# Shaping a minibinder against a Pseudomonas bacteriophage protein

Target, a Pseudomonas bacteriophage protein or one domain of it: MANPAPTLNVPTSGSPLLAEVNISALDGPLLLTIPDAARLPPEGRVYAILGDPEDPELTGDEIPVGRYVAPPPPAEPDEGDYQQDKNLKVEISRAQLQKFAGRTVELRYQGMGESGLSHDSDPILLKIE

Starting binder, a three-helix design of 63 residues: QSREEILRRLFRLYRRYRAEEVRSAEEFALLVRLYFLRRQGVPRNSPEFREADREARRAILER

The two are predicted to dock like this:
Amino acid sequence: MANPAPTLNVPTSGSPLLAEVNISALDGPLLLTIPDAARLPPEGRVYAILGDPEDPELTGDEIPVGRYVAPPPPAEPDEGDYQQDKNLKVEISRAQLQKFAGRTVELRYQGMGESGLSHDSDPILLKIE
Amino acid sequence: QSREEILRRLFRLYRRYRAEEVRSAEEFALLVRLYFLRRQGVPRNSPEFREADREARRAILER
């Protein structure tokens, strides 16, 4: 089951989900907020993608999905595990969006763990002007 | 690099994808295959990597 679609700093509506971004009107980057319900590899990284999730045309800057949490003594420090952070946000810069001006493309976040296994979100159709 | 480091990373992979995510040795082997492709420097956008990733996602995440 794919992860829920991101929320954006521009209006999103419809079925299927559609968002329009006017690059000149955008104050800063397009910001994707990853729902806390998303199940991403906590030791991995997450980023925005445009296009086919198996071969994205664009991959945004990545951030860590989570952080290592060591257990309290007497457990050994290496007996902890990674925990996914809440309120994760990833970006697509205006410069990156400019390369897609005039197109409608699928927008997702994607996570990748230590194995290289990718986890995709449901898409938003992004109309870039 | 060292055998010990590789085994530690593989054990960590198994722990993160424990019983509910990785249910069999066959499923775990798919993760190990991806891990070694990445370690060998196989590009993420290569056909080999994409096929391995697709197979693992279908077996583990989309079941």
């Amino acid at each position: 089951m794919a992860n829920p679609a991101p929320t954006l700093n521009v209006p999103t509506s419809g079925s299927p989900l559609l968002a329009e971004v006017n690059i000149s009107a955008l104050d800063g980057p397009l910001l994707l907020t990853i729902p806390d319900a998303a199940r991403l590899p906590p030791e991995g990284r997450v980023y925005a993608i445009l296009g086919d999730p198996e071969d994205p045309e664009l991959t945004g800057d990545e951030i860590p999905v989570g952080r290592y949490v060591a257990p309290p003594p007497p457990a050994e420090p290496d007996e902890g595990d990674y925990q996914q952070d809440k309120n994760l946000k990833v970006e697509i810069s205006r410069a990156q969006l400019q390369k897609f001006a005039g197109r409608t493309v699928e927008l997702r976040y994607q996570g990748m763990g230590e194995s290289g296994l990718s986890h995709d979100s449901d898409p938003i159709l992004l109309k870039i002007e | 690099q060292s055998r010990e480091e590789i085994l530690r990373r593989l054990f960590r992979l198994y722990r993160r994808y424990r019983a509910e995510e990785v249910r069999s040795a066959e499923e775990f082997a798919l993760l190990v295959r991806l891990y070694f492709l990445r370690r060998q420097g196989v590009p993420r956008n290569s056909p080999e990597f994409r096929e391995a990733d697709r197979e693992a996602r279908r077996a583990i995440l989309e079941r």

The site centres on the target loop from Gly113 to Asp120. Its glycines leave backbone accessible, Ser115 and Ser118 offer hydroxyl groups, and Leu117 offers a hydrophobic surface. Acidic target residues, including Glu43 and Glu54, lie around it.

All structures and outcomes here are computed predictions, with no experimental confirmation. Target residues are labelled as such, and all others belong to the binder.

## Helices 2 and 3 and the central target loop

Round 1 makes p.Tyr35Leu and p.Arg38Asn in helix 2. The starting design has no reliable placement on the target, so none of its residues has assignable contacts. The changes leave predicted affinity about the same. Placement remains uncertain, and the starting design stays.

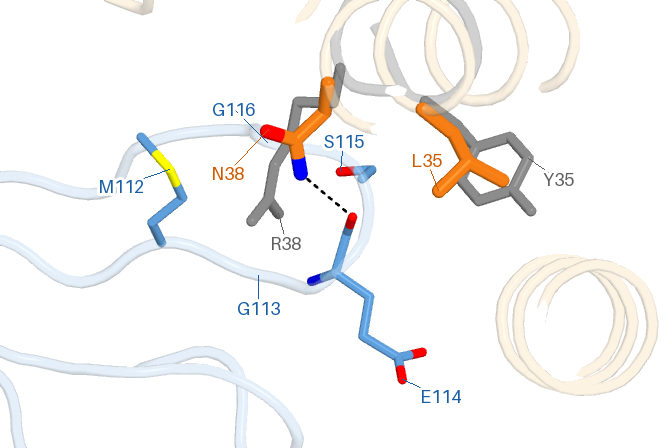
The changes p.Arg38Asn and p.Tyr35Leu beside target Met112 to Gly116, with old side chains gray, new ones orange and target residues blue. These views use one predicted model apiece and draw its polar contacts as dashes; the discussion ignores those that don't recur across predictions.

Round 2 combines p.Arg44Tyr in a loop with p.Arg50Gln and p.Asp53Leu in helix 3. The prediction places this variant below the starting design, with no dependable contacts to explain why.

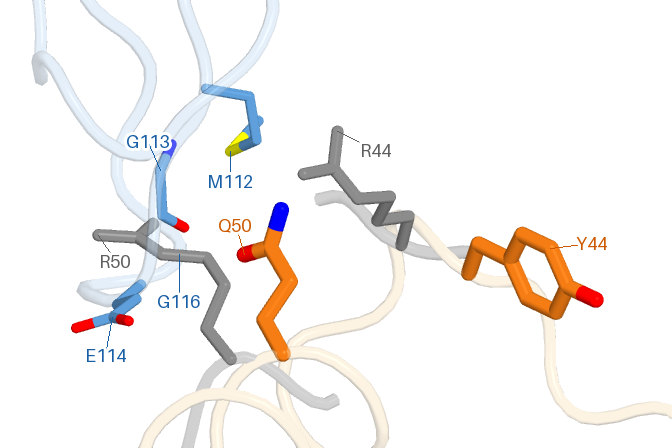
The changes p.Arg44Tyr and p.Arg50Gln near target Met112 and Glu114, with the old binder laid onto the new pose.

Round 3 pairs p.Arg3Val in helix 1 with p.Arg38Tyr. This variant is expected to bind about as well and is not kept. Val3 makes no lasting contact, while Tyr38 rests against target Met112, Glu114 and Gly116 without evident benefit.

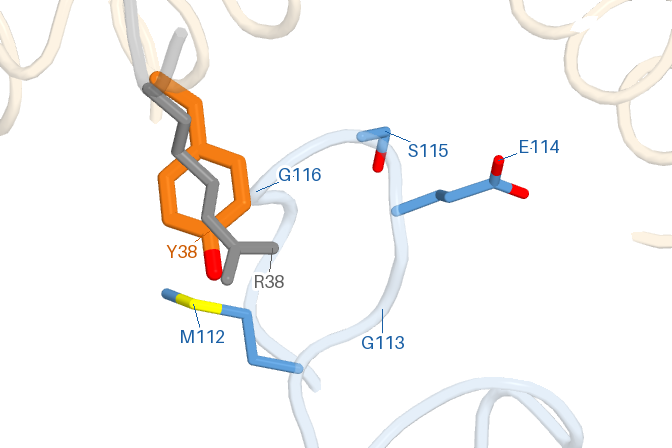
The change p.Arg38Tyr beside target Met112 to Gly116.

Round 4 repeats p.Arg38Tyr with p.Gln40Ala, also in helix 2, and p.Asp53Tyr. Together they lower predicted affinity. The binder's position is too uncertain to suggest a cause.

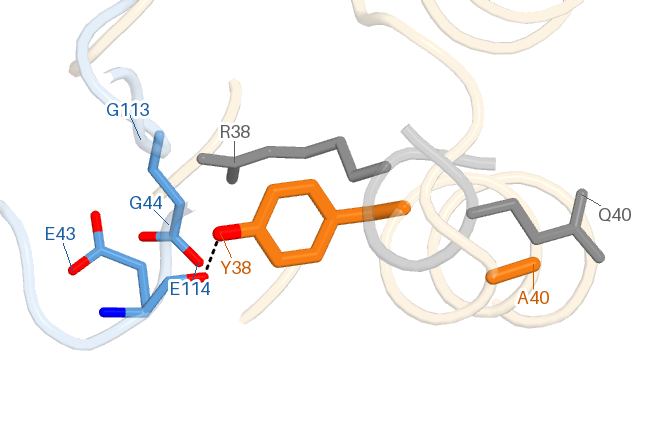
The changes p.Arg38Tyr and p.Gln40Ala near target Glu43 and Glu114, with the old binder laid onto the new pose.

Round 5 makes p.Arg50Gln, p.Asp53Tyr and, in the tail, p.Glu62Asp. Modelling puts the variant below the starting design, again without a settled interface.

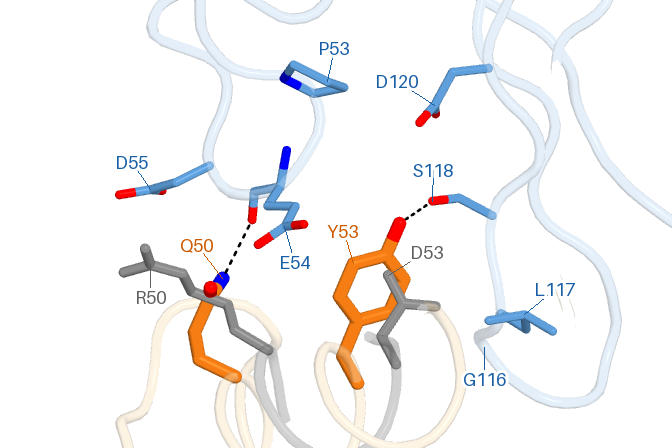
The changes p.Asp53Tyr and p.Arg50Gln near target Glu54, Asp55 and Ser118.

Round 6 pairs p.Leu13Val in helix 1 with p.Asp53Asn. This variant is predicted to bind far better and becomes the best design so far. Val13 grazes target Ser115, and Asn53 hydrogen-bonds to target Ser118, including its backbone. An amide can donate hydrogen bonds and brings no negative charge to this acidic site, which may explain the gain, although neither change is tested alone.

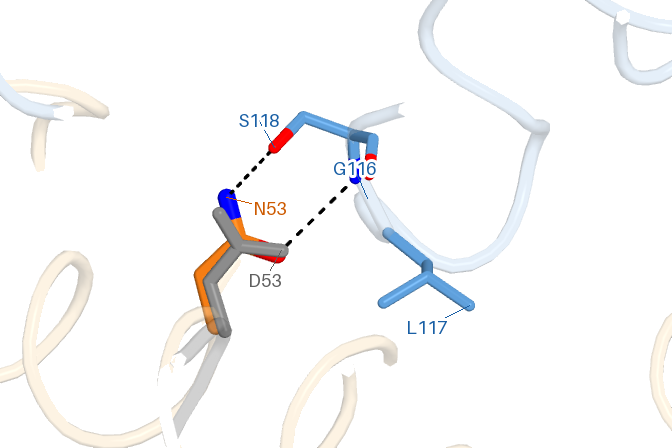
The change p.Asp53Asn beside target Gly116, Leu117 and Ser118.

## Around target Gly116 and Leu117

Round 7 makes p.Arg38Asn with p.Ala56Met and p.Arg57Tyr in helix 3. Arg38 hydrogen-bonds to the backbone of target Gly113 and Glu114, Ala56 brushes target Leu117, and Arg57 forms salt bridges with target Glu54 and Asp120. The changes sharply lower predicted affinity. No reliable placement remains, plausibly because both arginines' polar contacts are removed.

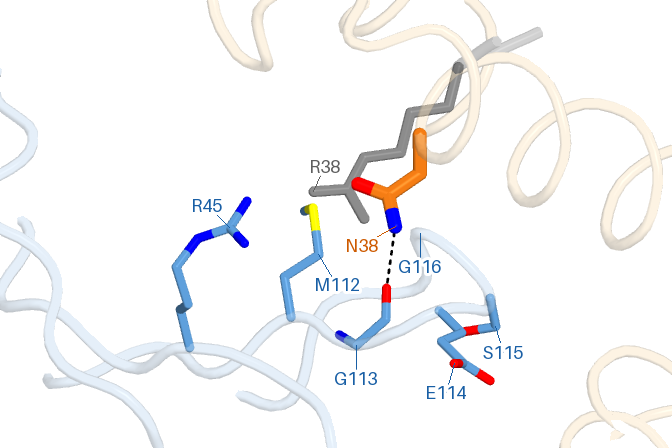
The change p.Arg38Asn near target Gly113, Glu114 and Gly116.

Round 8 makes p.Leu34Val in helix 2 and p.Arg44Lys. Leu34 lies against target Gly116 and Leu117, while Arg44 reaches target Tyr47, Glu62 and Met112. The computed result falls far below the best design so far. The binder loses its defined position, and the two conservative changes cannot be separated.

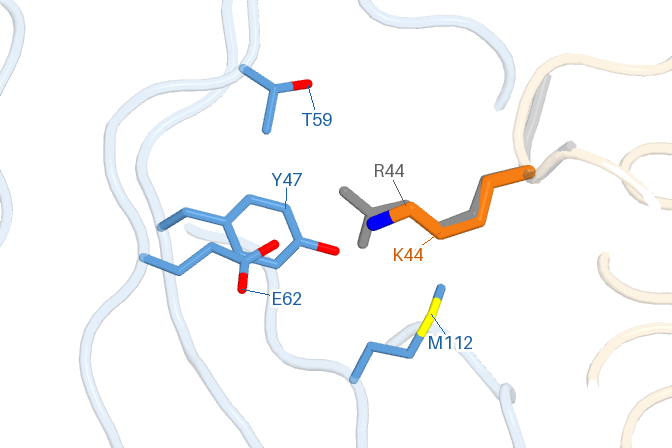
The change p.Arg44Lys near target Tyr47, Glu62 and Met112.

Round 9 makes two loop changes, p.Glu20Asn and p.Arg44Trp. Glu20 skims target Leu117 and His119, while Arg44 hydrogen-bonds to target Tyr47 and pairs with target Glu62. The variant is expected to bind worse. Asn20 has no steady partner, and Trp44 leans on target Pro56, perhaps a poor exchange for those polar links.

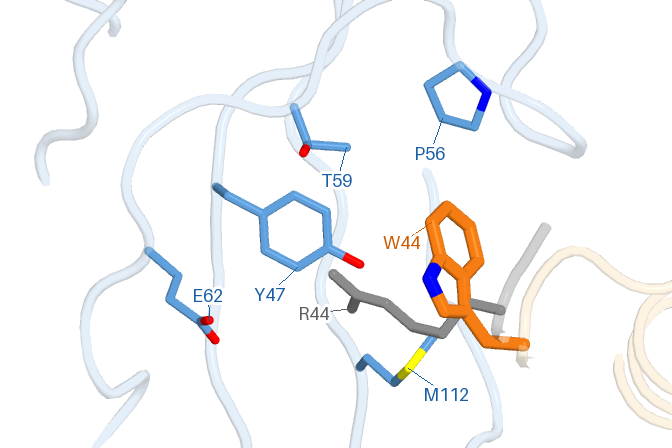
The change p.Arg44Trp near target Tyr47, Pro56 and Glu62.

Round 10 combines p.Leu34Val, p.Arg38His and p.Arg57Lys. Leu34 and Arg38 both touch target Gly116, and Arg57 bridges target Glu54 and Asp120. The changes raise predicted affinity and are carried forward. Val34 and Lys57 preserve the earlier contacts, while His38 trades backbone hydrogen bonds for packing against target Ser115 and Gly116. Elsewhere, Tyr17 gains a hydrogen bond to target His119. The shorter side chains may let the target loop settle more snugly.

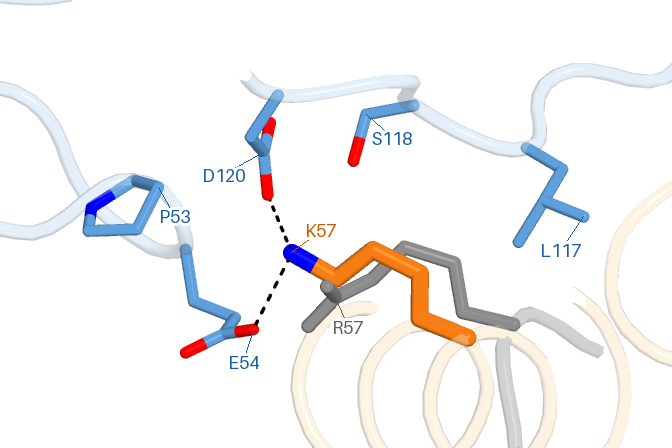
The change p.Arg57Lys near target Glu54, Leu117 and Asp120.

Round 11 makes p.His38Tyr and p.Asn53Met. His38 covers target Ser115 and Gly116, and Asn53 now hydrogen-bonds to target Ser118 and the target Gly116 backbone. The prediction puts the pair far below the best design so far. Placement becomes uncertain, possibly because methionine cannot replace the amide's bonds.

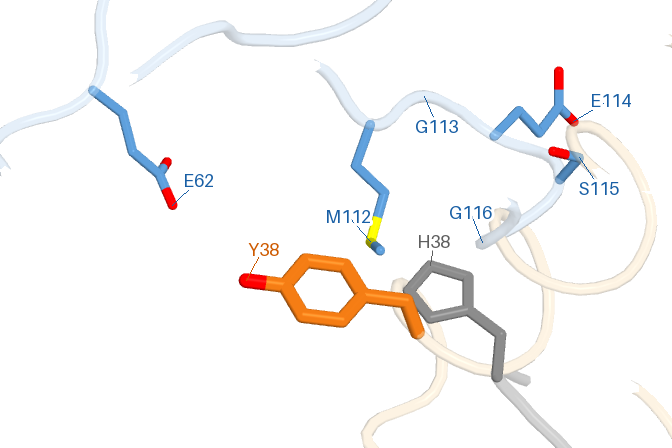
The change p.His38Tyr near target Ser115 and Gly116, with the variant laid onto the earlier design's pose.

## Helix 3, the tail and their neighbours

Round 12 makes p.Arg50Glu, p.Leu61Tyr and p.Arg63Lys. Arg50 touches target Glu54, Leu61 sits against target Leu117 and His119, and residues 61 and 63 form backbone hydrogen bonds with target Met1. This variant is predicted to bind far worse. It has no trustworthy placement; charge repulsion at position 50 and crowding at 61 are possible causes.

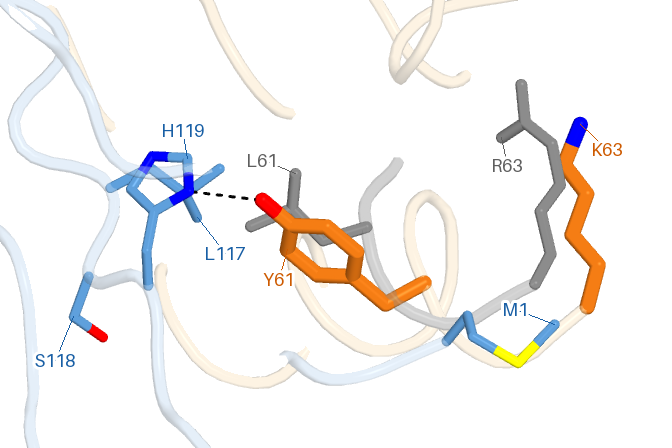
The changes p.Leu61Tyr and p.Arg63Lys near target Met1, Leu117 and His119.

Round 13 makes p.His38Met and p.Lys57Arg. His38 contacts target Ser115 and Gly116, and Lys57 pairs with target Glu54 and Asp120. The effect is a large drop in predicted affinity. Arg57 keeps both salt bridges, but Met38 and Tyr35 lose their packing against target Ser115, and Val34 leaves target Leu117. A looser fit along helix 2 seems the likelier cause.

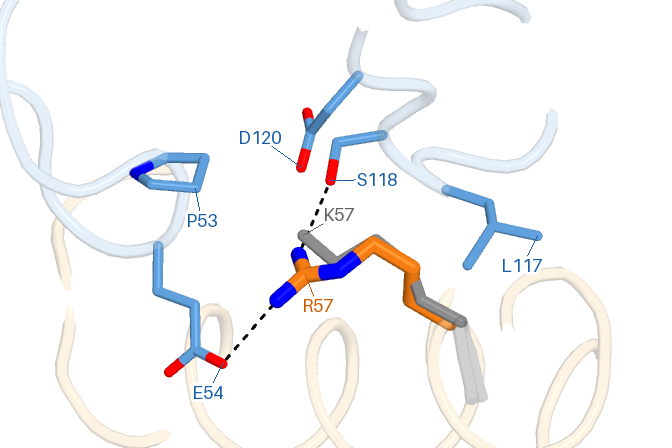
The change p.Lys57Arg near target Glu54, Ser118 and Asp120.

Round 14 combines p.Val34Leu, p.Arg44Lys and p.Asn53Asp. Val34 touches target Gly116 and Leu117, Arg44 target Tyr47 and Met112, and Asn53 target Gly116 and Ser118. Modelling places the variant far below the best design so far. Leu34 keeps its partners, but the hydrogen bonds to target Tyr47 and Gly116 disappear, as does the bridge from Lys57 to target Glu54. The restored negative charge at position 53 may disturb this network.

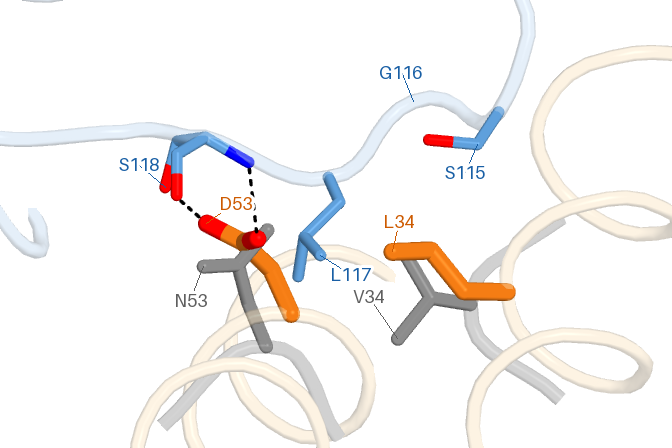
The changes p.Asn53Asp and p.Val34Leu beside target Ser115 to Ser118.

Round 15 makes p.Val13Leu, p.Asn53Tyr and p.Lys57Arg. Val13 meets target Glu114 and Ser115, Asn53 bonds to the central target loop, and Lys57 holds its salt bridges. The variant is expected to bind far worse. It lacks a definite position, perhaps because tyrosine is too bulky to stand in for Asn53.

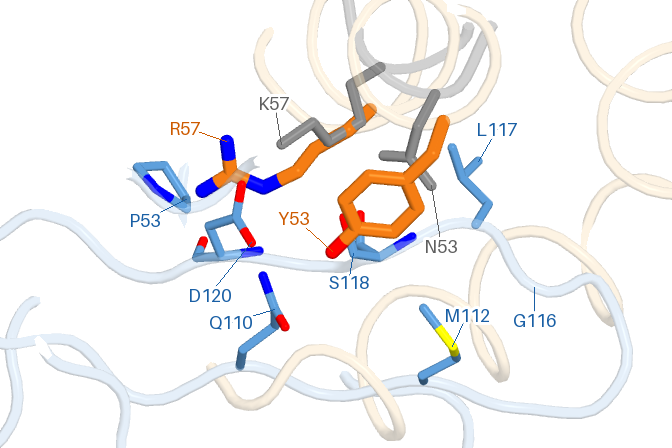
The changes p.Lys57Arg and p.Asn53Tyr near target Gly116, Ser118 and Asp120, with the variant laid onto the earlier design's pose.

## Helices 1 and 2 and the connecting loops

Round 16 pairs p.Arg16Lys in helix 1 with p.Glu62Trp. Arg16 forms salt bridges with target Glu43 and Asp81, while binder Glu62 lies near the like-charged target Asp120. The changes lower predicted affinity. Trp62 contacts target Met1 and Ala2, but Lys16 finds no stable partner. The lost bridges probably outweigh any relief from repulsion.

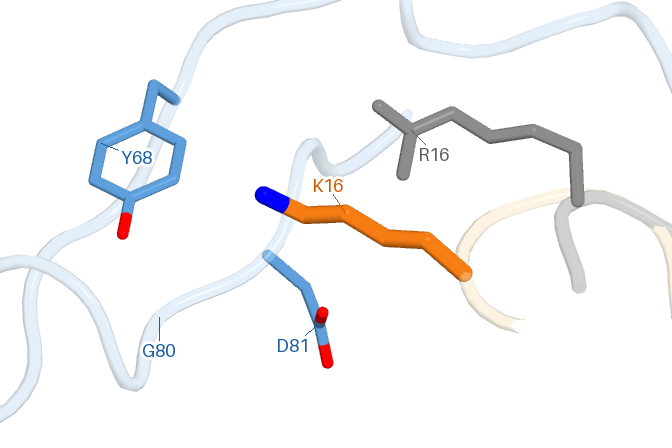
The change p.Arg16Lys near target Tyr68, Gly80 and Asp81, with the old binder laid onto the new pose.

Round 17 makes p.Val34Leu, p.His38Arg and the loop change p.Asn45Asp. Val34 and His38 rest on the central target loop, and Asn45 grazes target Asp55. The prediction falls far below the best design so far. Arg38 regains its backbone bonds, yet Leu34 loses contact with target Gly116, Asn53 loses its bond there, and Asp45 has no steady partner. A shifted fit or repulsion from target Asp55 could be responsible.

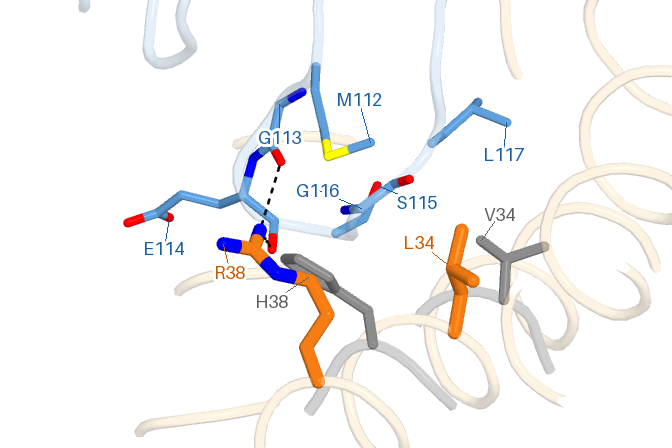
The changes p.His38Arg and p.Val34Leu beside target Met112 to Leu117.

Round 18 combines p.Tyr17Asn, in the loop after helix 1, with p.Arg50Lys and p.Lys57Arg. Tyr17 hydrogen-bonds to target Ser115 and His119, while Arg50 and Lys57 both contact target Glu54. This variant is predicted to bind better and is kept. Asn17 lies against target Pro41 and hydrogen-bonds to target Glu43, Lys50 still touches target Glu54, and Arg57 retains the salt bridges. Ala19 now meets target Leu40, and Glu20 engages target Ser115 and Leu117, suggesting that the binder loop rearranges to cover more surface.

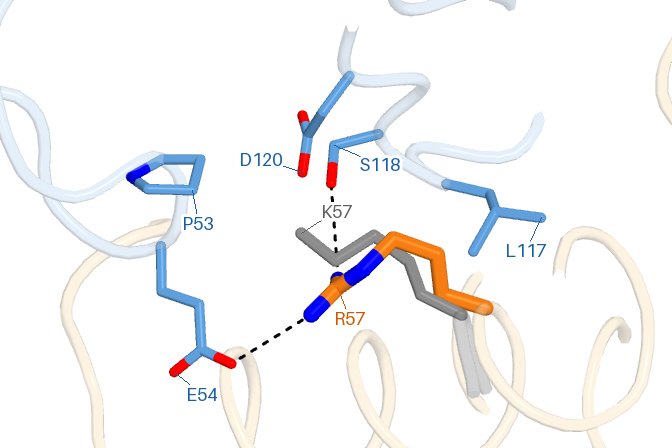
The change p.Lys57Arg near target Glu54, Leu117 and Asp120.

Round 19 pairs p.Tyr14Val in helix 1 with p.Arg44Lys. Tyr14 has no persistent target contact, while Arg44 bonds to target Tyr47 and touches target Met112. The changes raise predicted affinity and are retained. Val14 also lacks a steady partner, Lys44 keeps only target Met112, and Arg9 gains a salt bridge to target Glu114. Contacts at the changed positions do not explain the gain.

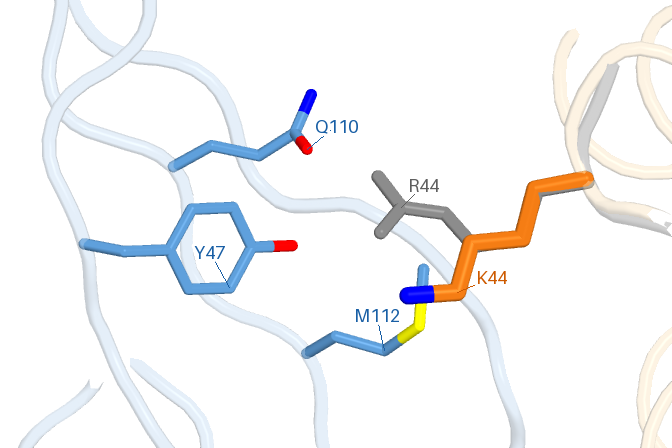
The change p.Arg44Lys near target Tyr47, Gln110 and Met112.

## The whole interface

The round 19 design is the best overall, with a confidently modelled interface and far better predicted binding than the start. It carries p.Leu13Val, p.Tyr14Val, p.Tyr17Asn, p.Leu34Val, p.Arg38His, p.Arg44Lys, p.Arg50Lys and p.Asp53Asn.

Final binder: QSREEILRRLFRVVRRNRAEEVRSAEEFALLVRVYFLHRQGVPKNSPEFKEANREARRAILER

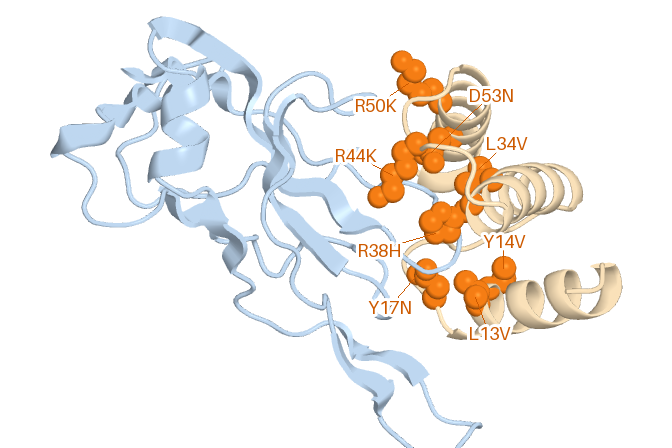
The final complex, with the target pale blue, the binder pale orange and side chains that differ from the start as orange spheres.

The predictions favor a binder that fits closely around target Ser115 to His119. Aliphatic Leu31, Val34 and Leu61 surround target Leu117, while Tyr35 and His38 meet target Ser115. A small neutral amide at position 53 bonds to target Gly116 and Ser118, and Glu20 bonds to target Ser115 and His119. At the rim, they favor a small polar residue at 17 and positive charges facing the target's acids: Arg9 toward target Glu114, Arg16 near target Asp78, positions 50 and 54 toward target Glu54, and lysine or arginine at 57 between target Glu54 and Asp120.

They disfavor variants with acidic, hydrophobic or aromatic residues at 53, acids at 45 or 50, methionine at 38, lysine at 16, or aromatic rings at 44, 57 or 61. These preferences are inferred from grouped changes and depend on context: Val34 and Lys44 fare very poorly together in round 8, yet both belong to the design the predictions favor most.